Student: The target is the antirestriction protein from Desulfosarcina ovata.

Target sequence: MSTLCPDYQGGYWTFYDLSNGGFYMAPRLEQALTVESFGWQCQVMLSADAAGLCDCLFAVGELAERSDSDWPIELYHNIRDYALAHPESDGIWKVID

Starting binder: MKKIGEIEIPEDIEIDEDEEPPSIEDLEELGKEPENRILFLAGLLQWYHVESGRKEGSKLLYRANRKLYSKFREEIRERIEEIRRKRKQ

Structure prediction before any mutation:
């Protein structure tokens, strides 16, 4: 029986340390993923790398909103600054704005 | 940008739908040390999906994040306990 199409069957993830002090990780997948925006305003097709970047931004952003510390805010902005320079920045920005 | 690691998620890792993620406070402490950043992201992504109630993202990536957490959950728990003990000194 073949695996159902939407299921994740494992594989490699890559962790990235960014020169500005941010970091994120993303799975290695060849297929583009549909990413839904914060608040359901749009859907965007992104590479797995860009989708993982967005997921990290969503999660770190929520941490930063709940924390009184500066470092989650700094992490969020460092990842976001990288996202602006990403080759897929137009799509990323649509889902994280 | 520097690639600092690759992580392999075995195909047969099972997702434990019932396990409660770490608290956001524990995850914040975990993320302060550079050696814990992979564990921090794995735990934070799980927390985000379980505790925040948010449904943003991709269905496939959501499932991938859950397997990622399952791979690291014991190590995350142990490291958080270490941090708690060190805070008491």
């Amino acid at each position: 029986m073949s695996t159902l199409c939407p299921d994740y069957q494992g594989g490699y993830w890559t962790f990235y340390d960014l020169s500005n002090g941010g970091f994120y990780m993303a799975p290695r997948l060849e297929q583009a993923l549909t990413v839904e925006s914060f608040g359901w305003q749009c859907q965007v097709m992104l590479s797995a790398d860009a989708a993982g970047l967005c997921d990290c931004l969503f999660a770190v952003g929520e941490l930063a909103e709940r924390s009184d510390s500066d470092w989650p805010i700094e992490l969020y902005h460092n990842i976001r600054d990288y996202a602006l320079a990403h080759p897929e920045s137009d799509g990323i920005w649509k889902v994280i704005d | 940008m520097k690639k600092i690691g690759e992580i392999e998620i075995p195909e047969d890792i099972e997702i434990d739908e019932d396990e409660e993620p770490p608290s956001i406070e524990d995850l914040e402490e975990l993320g302060k040390e550079p050696e814990n950043r992979i564990l921090f992201l794995a735990g934070l992504l799980q927390w985000y999906h379980v505790e925040s109630g948010r449904k943003e993202g991709s269905k496939l990536l959501y499932r991938a994040n859950r397997k990622l957490y399952s791979k690291f959950r014991e190590e995350i728990r142990e490291r958080i306990e270490e941090i708690r003990r060190k805070r008491k000194q």

Tutor: The structures and binding effects are all predicted rather than measured, and could be mistaken.

Student: With aspartate in place of binder Glu56 and alanine in place of Leu68, does binding go down?

Tutor: No, it is predicted to stay level. The shorter Asp56 only grazes the target, and Ala68 keeps target Trp13 but loses Met25. Only improvements carry forward, so the starting design remains the running best.

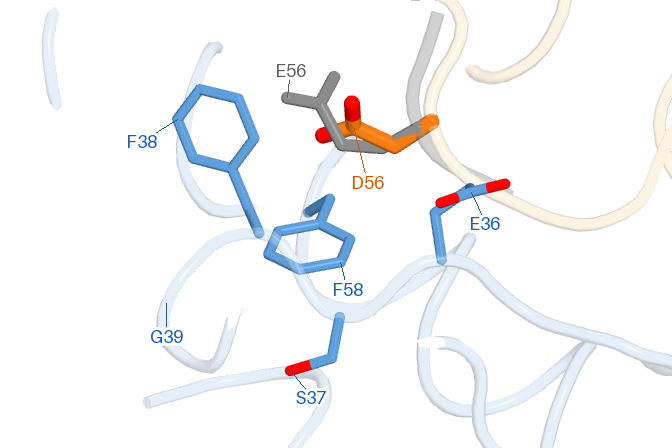
Aspartate (orange) in place of binder Glu56 (gray), with target Ser37, Phe38 and Phe58 (blue). The close-ups each come from a single predicted structure, whose polar contacts are dashed; the text follows the consensus of the predictions, so the two can differ.

Student: Up, down or flat: binding with tyrosine in place of Glu56 and leucine in place of Lys67?

Tutor: Flat, by prediction. Tyr56 reaches target Val35 and Val95 and hydrogen-bonds to the Ala51 backbone, without evident benefit. Leu67, like the lysine, touches target Tyr8.

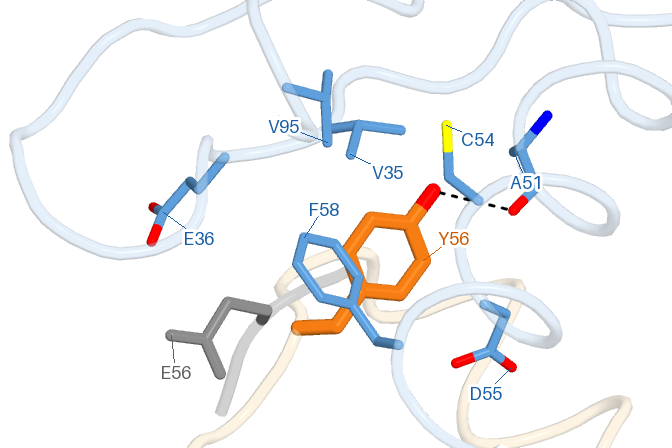
Tyrosine in place of Glu56, with target Val35, Ala51 and Val95.

Student: Which binds more tightly, the running best or a variant with glutamine in place of Met1 and proline in place of Glu11?

Tutor: The variant is predicted to, and becomes the running best. Gln1 keeps methionine's contacts with target Tyr16, Leu18 and Tyr82, and adds a hydrogen bond to Tyr82. Pro11 only brushes target Gln9, where glutamate rested. The new bond or a stiffer loop could be responsible.

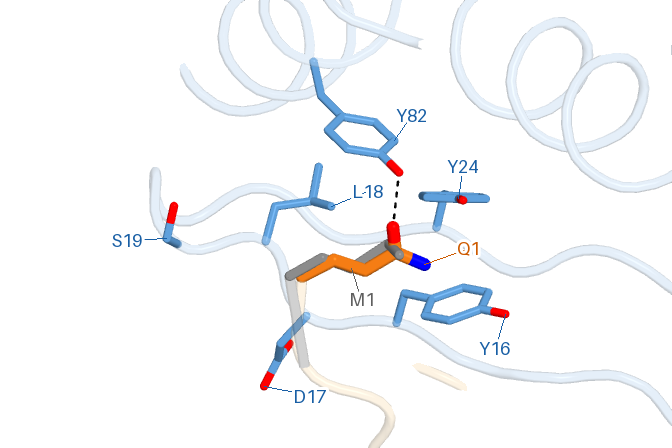
Glutamine in place of Met1, with target Tyr16, Leu18 and Tyr82.

Student: Does binding fall with alanine in place of Gly5 and valine in place of Ile38?

Tutor: No, modelled binding holds steady. Ala5 keeps the backbone hydrogen bond to target Phe15, and the smaller Val38 still reaches that residue.

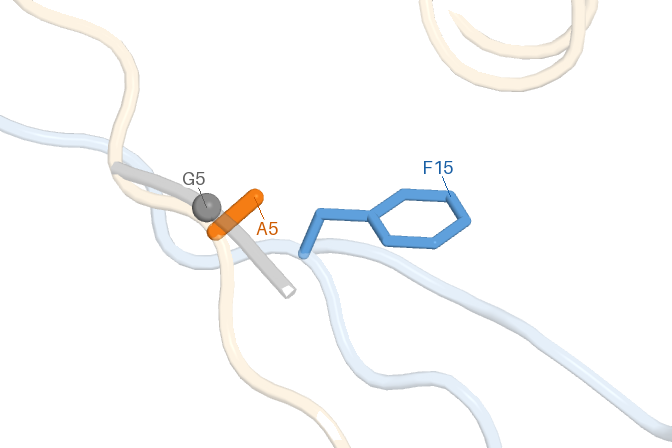
Alanine in place of Gly5, with target Phe15.

Student: Up, down or flat with aspartate in place of Glu6 and lysine in place of Leu61?

Tutor: Predicted flat. Asp6 preserves the salt bridge to target Arg28. Lys61 exchanges nonpolar contacts with target Pro27 and Ala51 for a salt bridge to Asp55, perhaps an even trade.

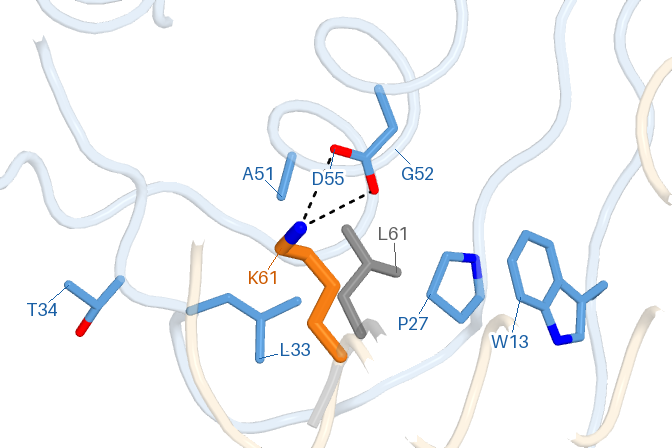
Lysine in place of Leu61, with target Pro27, Ala51 and Asp55.

Student: How does valine in place of Glu28, with glutamate in place of Lys32, compare with the running best?

Tutor: They look equivalent in predicted binding. Val28 loses hydrogen bonds to target Ser67 and Ser69, but its backbone gains one to Trp71. Binder position 32 touches that tryptophan with either charge.

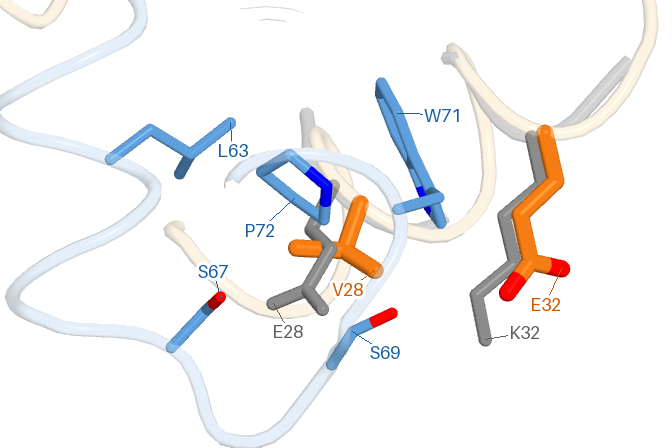
Valine in place of Glu28 and glutamate in place of Lys32, with target Leu63 and Trp71.

Student: Does binding drop with glutamine in place of Ile4, valine in place of Ile38 and lysine in place of Leu41?

Tutor: Yes, predicted binding drops. In the binder's second helix, Leu41 nestles among target Phe15, Phe23, Tyr24, Met25 and Cys56; lysine loses Phe15 and Tyr24. A charge in this greasy patch is the likely cost, though Gln4 also loses target Asp17. Val38 keeps its contact.

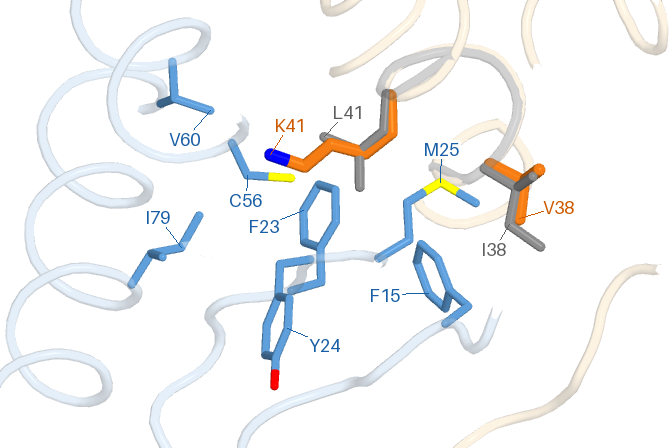
Lysine in place of Leu41 and valine in place of Ile38, with target Phe15, Phe23 and Met25.

Student: Up, down or flat with lysine in place of Phe40 and threonine in place of Ser58?

Tutor: Down, by prediction. Phe40 lies against target Phe23, Leu63 and Trp71, and lysine loses Leu63. Thr58, in a loop, sits closer against target Leu33 and Thr34. Swapping a ring for a charge among hydrophobic neighbours probably hurts, but neither substitution is isolated.

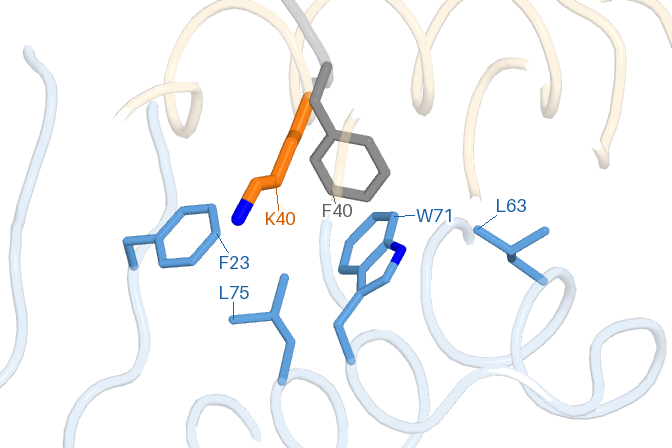
Lysine in place of Phe40, with target Phe23, Leu63 and Trp71.

Student: Which holds tighter, the running best or a variant with valine in place of Leu45 and methionine in place of Leu68?

Tutor: Neither, as computed. Val45 keeps target Cys56 while losing Asp55, and Met68 covers target Trp13 and Met25 as leucine does. Both remain hydrophobic, which may suffice.

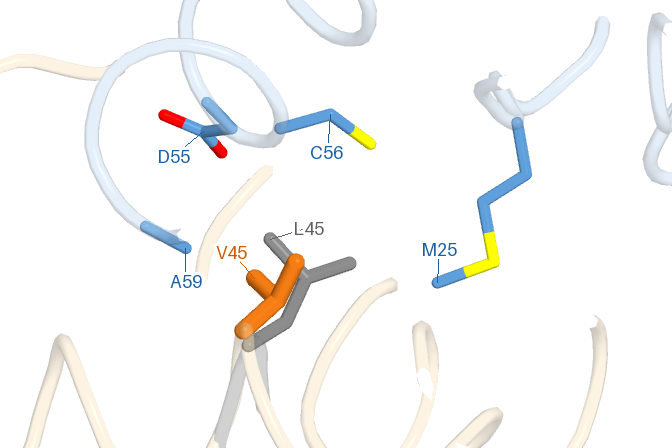
Valine in place of Leu45, with target Asp55 and Cys56.

Student: Does binding weaken with phenylalanine in place of both Gly5 and Glu8?

Tutor: No, it is expected to stay level. Both sit on the binder's strand: Phe5 leans on target Phe15, keeping its backbone bond, and Phe8 touches target Gly11 as well as Tyr12. The added bulk seems to earn nothing.

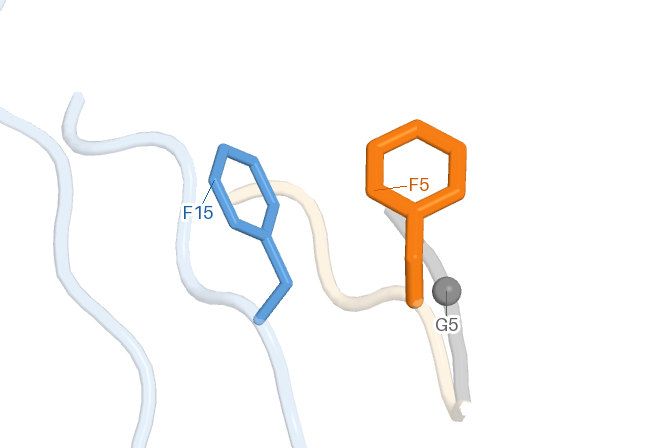
Phenylalanine in place of Gly5, with target Phe15.

Student: Up, down or flat with isoleucine in place of Arg37 and valine in place of Lys67?

Tutor: Flat in the predictions. Ile37 keeps target Phe23 but gives up Phe15 and the Asp17 salt bridge, suggesting that bridge is dispensable. Val67 still meets target Tyr8.

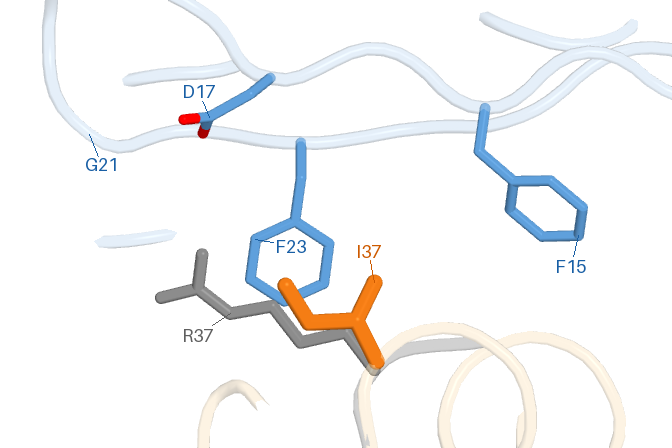
Isoleucine in place of Arg37, with target Phe15, Asp17 and Phe23.

Student: How does glycine in place of Lys3, with aspartate in place of Glu8, compare with the running best?

Tutor: Predicted binding is about equal. Gly3 loses lysine's contacts with target Thr14 and Tyr16, but takes over the backbone bond to Asp17 from binder Lys2. Asp8 stays against target Tyr12.

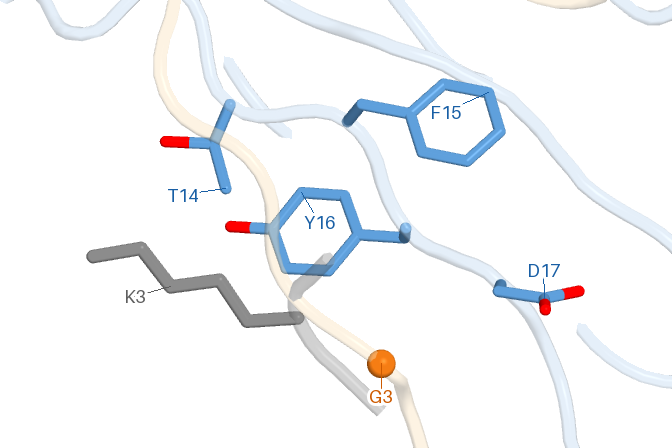
Glycine in place of Lys3, with target Thr14, Tyr16 and Asp17.

Student: Does binding go down with valine in place of Glu28 and tyrosine in place of Leu60?

Tutor: No, computed binding stays level. In the third helix, Tyr60 keeps target Tyr8 and Leu29 and adds Pro6 and Leu33, while Val28 again loses the bonds to the target's serines. The effects may be small or may cancel.

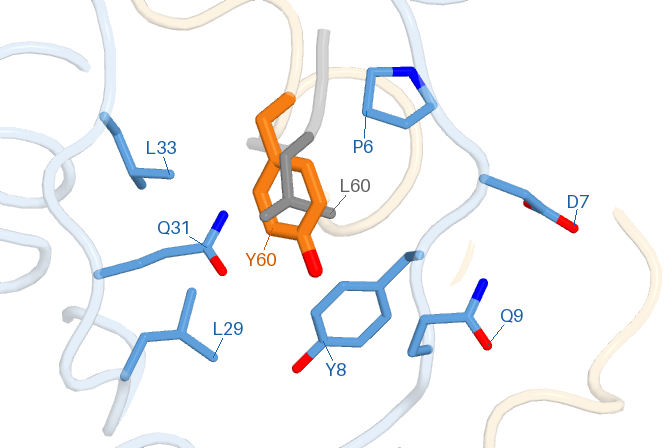
Tyrosine in place of Leu60, with target Pro6, Tyr8, Leu29 and Leu33.

Student: Up, down or flat with phenylalanine in place of Gly31 and tryptophan in place of Leu61?

Tutor: Down, as modelled. Gly31 scarcely reaches target Trp71, whereas Phe31 meets it along with Phe23 and Leu75. Trp61 adds target Leu33, Gly52 and a hydrogen bond to Asp55. However, binder Glu28 and Phe40 lose target Leu63, so either large ring may be shifting the fit.

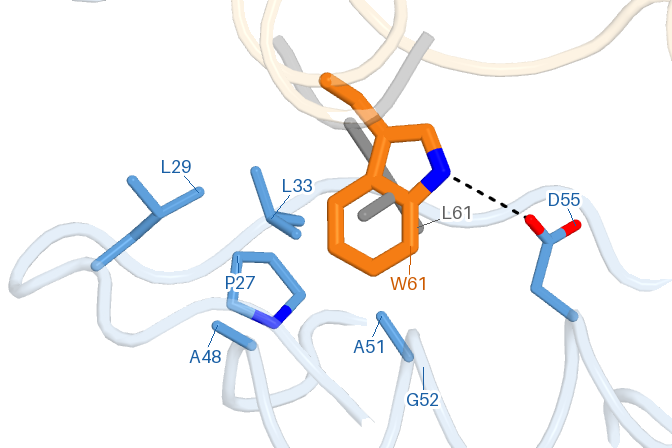
Tryptophan in place of Leu61, with target Pro27, Leu33 and Asp55.

Student: Which binds better, the running best or a variant with glutamine in place of Gly5 and threonine in place of Ile7?

Tutor: Neither is predicted to lead. Gln5 gains packing against target Phe15, and Thr7 loses it against target Trp13. Both keep their backbone hydrogen bonds, which may matter more.

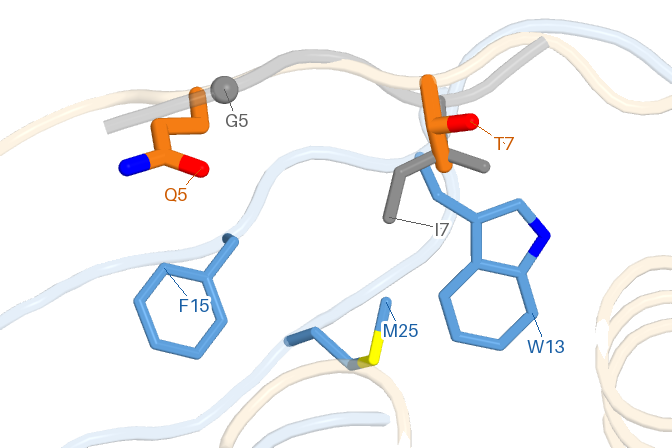
Threonine in place of Ile7 and glutamine in place of Gly5, with target Trp13 and Phe15.

Student: Does binding fall with leucine in place of Glu8, phenylalanine in place of Tyr48 and threonine in place of Ser58?

Tutor: No, it is predicted to hold. Phe48 retains target Phe58, Ala59 and Glu62, so the hydroxyl looks unnecessary. Leu8 adds target Gly11, and Thr58 only skims the surface. Its tolerance here points toward Lys40 as the earlier problem.

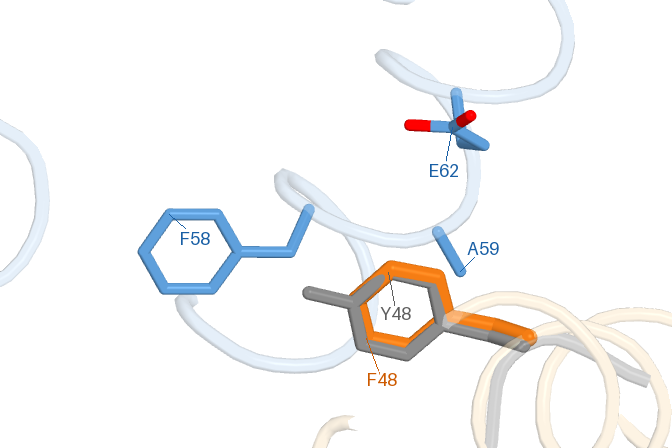
Phenylalanine in place of Tyr48, with target Phe58, Ala59 and Glu62.

Student: Up, down or flat with glutamine in place of Arg37 and phenylalanine in place of Leu41?

Tutor: Flat, as computed. Gln37 drops the salt bridge to target Asp17, and Phe41 trades target Phe15 for Val60. That patch apparently accepts a larger hydrophobic side chain.

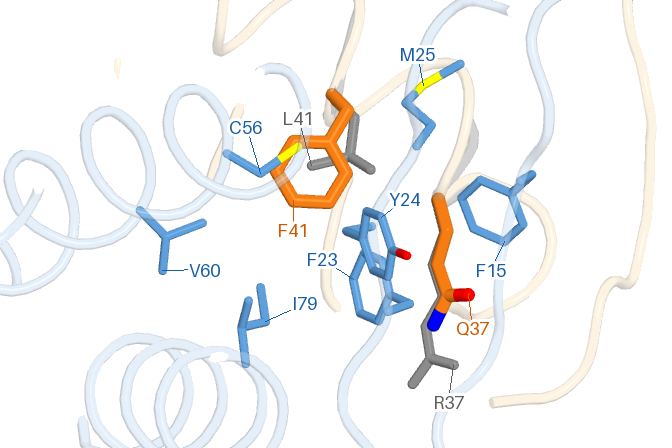
Phenylalanine in place of Leu41 and glutamine in place of Arg37, with target Phe15, Phe23 and Val60.

Student: Compare the running best with a variant carrying alanine in place of Gly5, leucine in place of Ser52 and tyrosine in place of Leu60. Which binds more tightly?

Tutor: The variant, by prediction, so it becomes the running best. Leu52 reaches target Arg66 as well as serine's partner, Glu62. Tyr60 adds target Pro6, Asp7 and Leu33 and hydrogen-bonds to the Gln9 backbone, while binder Lys67 gains a salt bridge to target Asp7. Ala5 keeps its backbone bond. Ala5 and Tyr60 each appear in level variants, so the gain may come from Leu52 or from the combination.

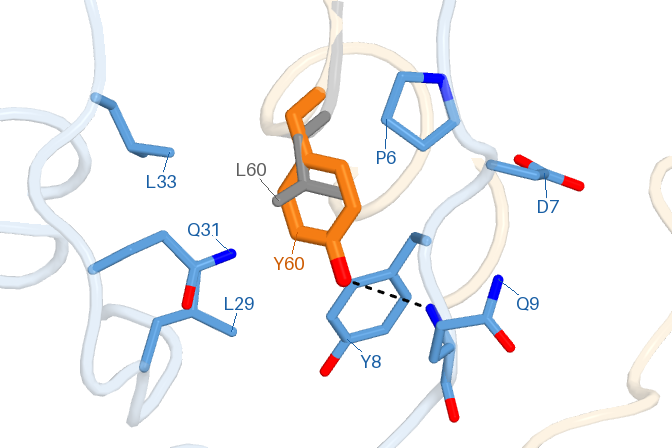
Tyrosine in place of Leu60, with target Pro6, Asp7, Tyr8 and Gln9.

Student: Does binding drop with isoleucine in place of Lys3, valine in place of Ile9 and arginine in place of Lys86?

Tutor: No, predicted binding stays level. Ile3 loses a backbone bond to target Asp17, but Val9 preserves isoleucine's contacts with target Tyr8, Gly10 and Trp13. Binder position 86 makes no lasting contact either way.

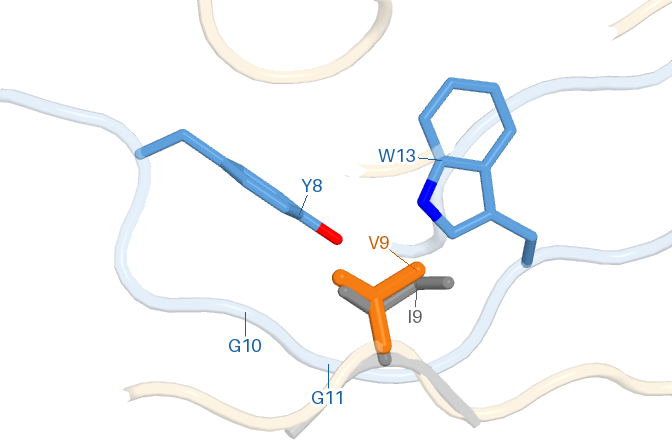
Valine in place of Ile9, with target Tyr8, Gly10 and Trp13.

Student: Which design is best overall?

Tutor: The one carrying Gln1, Ala5, Pro11, Leu52 and Tyr60. It is predicted to bind better than the start, with a confidently modelled interface.

Final binder: QKKIAEIEIPPDIEIDEDEEPPSIEDLEELGKEPENRILFLAGLLQWYHVELGRKEGSKYLYRANRKLYSKFREEIRERIEEIRRKRKQ

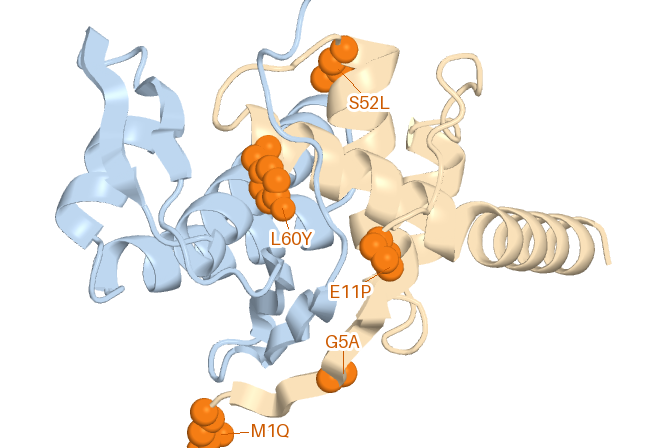
The final complex, with the target pale blue, the binder pale orange and the substituted side chains as orange spheres.

Student: What does this target want from a binder?

Tutor: The predictions favor a strand whose backbone pairs with target Gly11, Trp13 and Phe15, with considerable freedom in its side chains. In the second helix, they favor hydrophobic residues: phenylalanine at 40 and leucine or phenylalanine at 41, both against target Phe23, with leucine or valine at 45 and tyrosine or phenylalanine at 48.

The predicted gains come in groups: Gln1 with Pro11, then Ala5 with a nonpolar Leu52 beside target Glu62 and Arg66 and an aromatic Tyr60 along the target loop around Tyr8. Gln1's hydrogen bond is absent from the final model, so it seems inessential.

The predictions argue against lysine at binder position 40 or 41, and against large rings at 31 and 61 together, though each warning rests on a variant with several substitutions. Extra contacts alone often bring no predicted gain.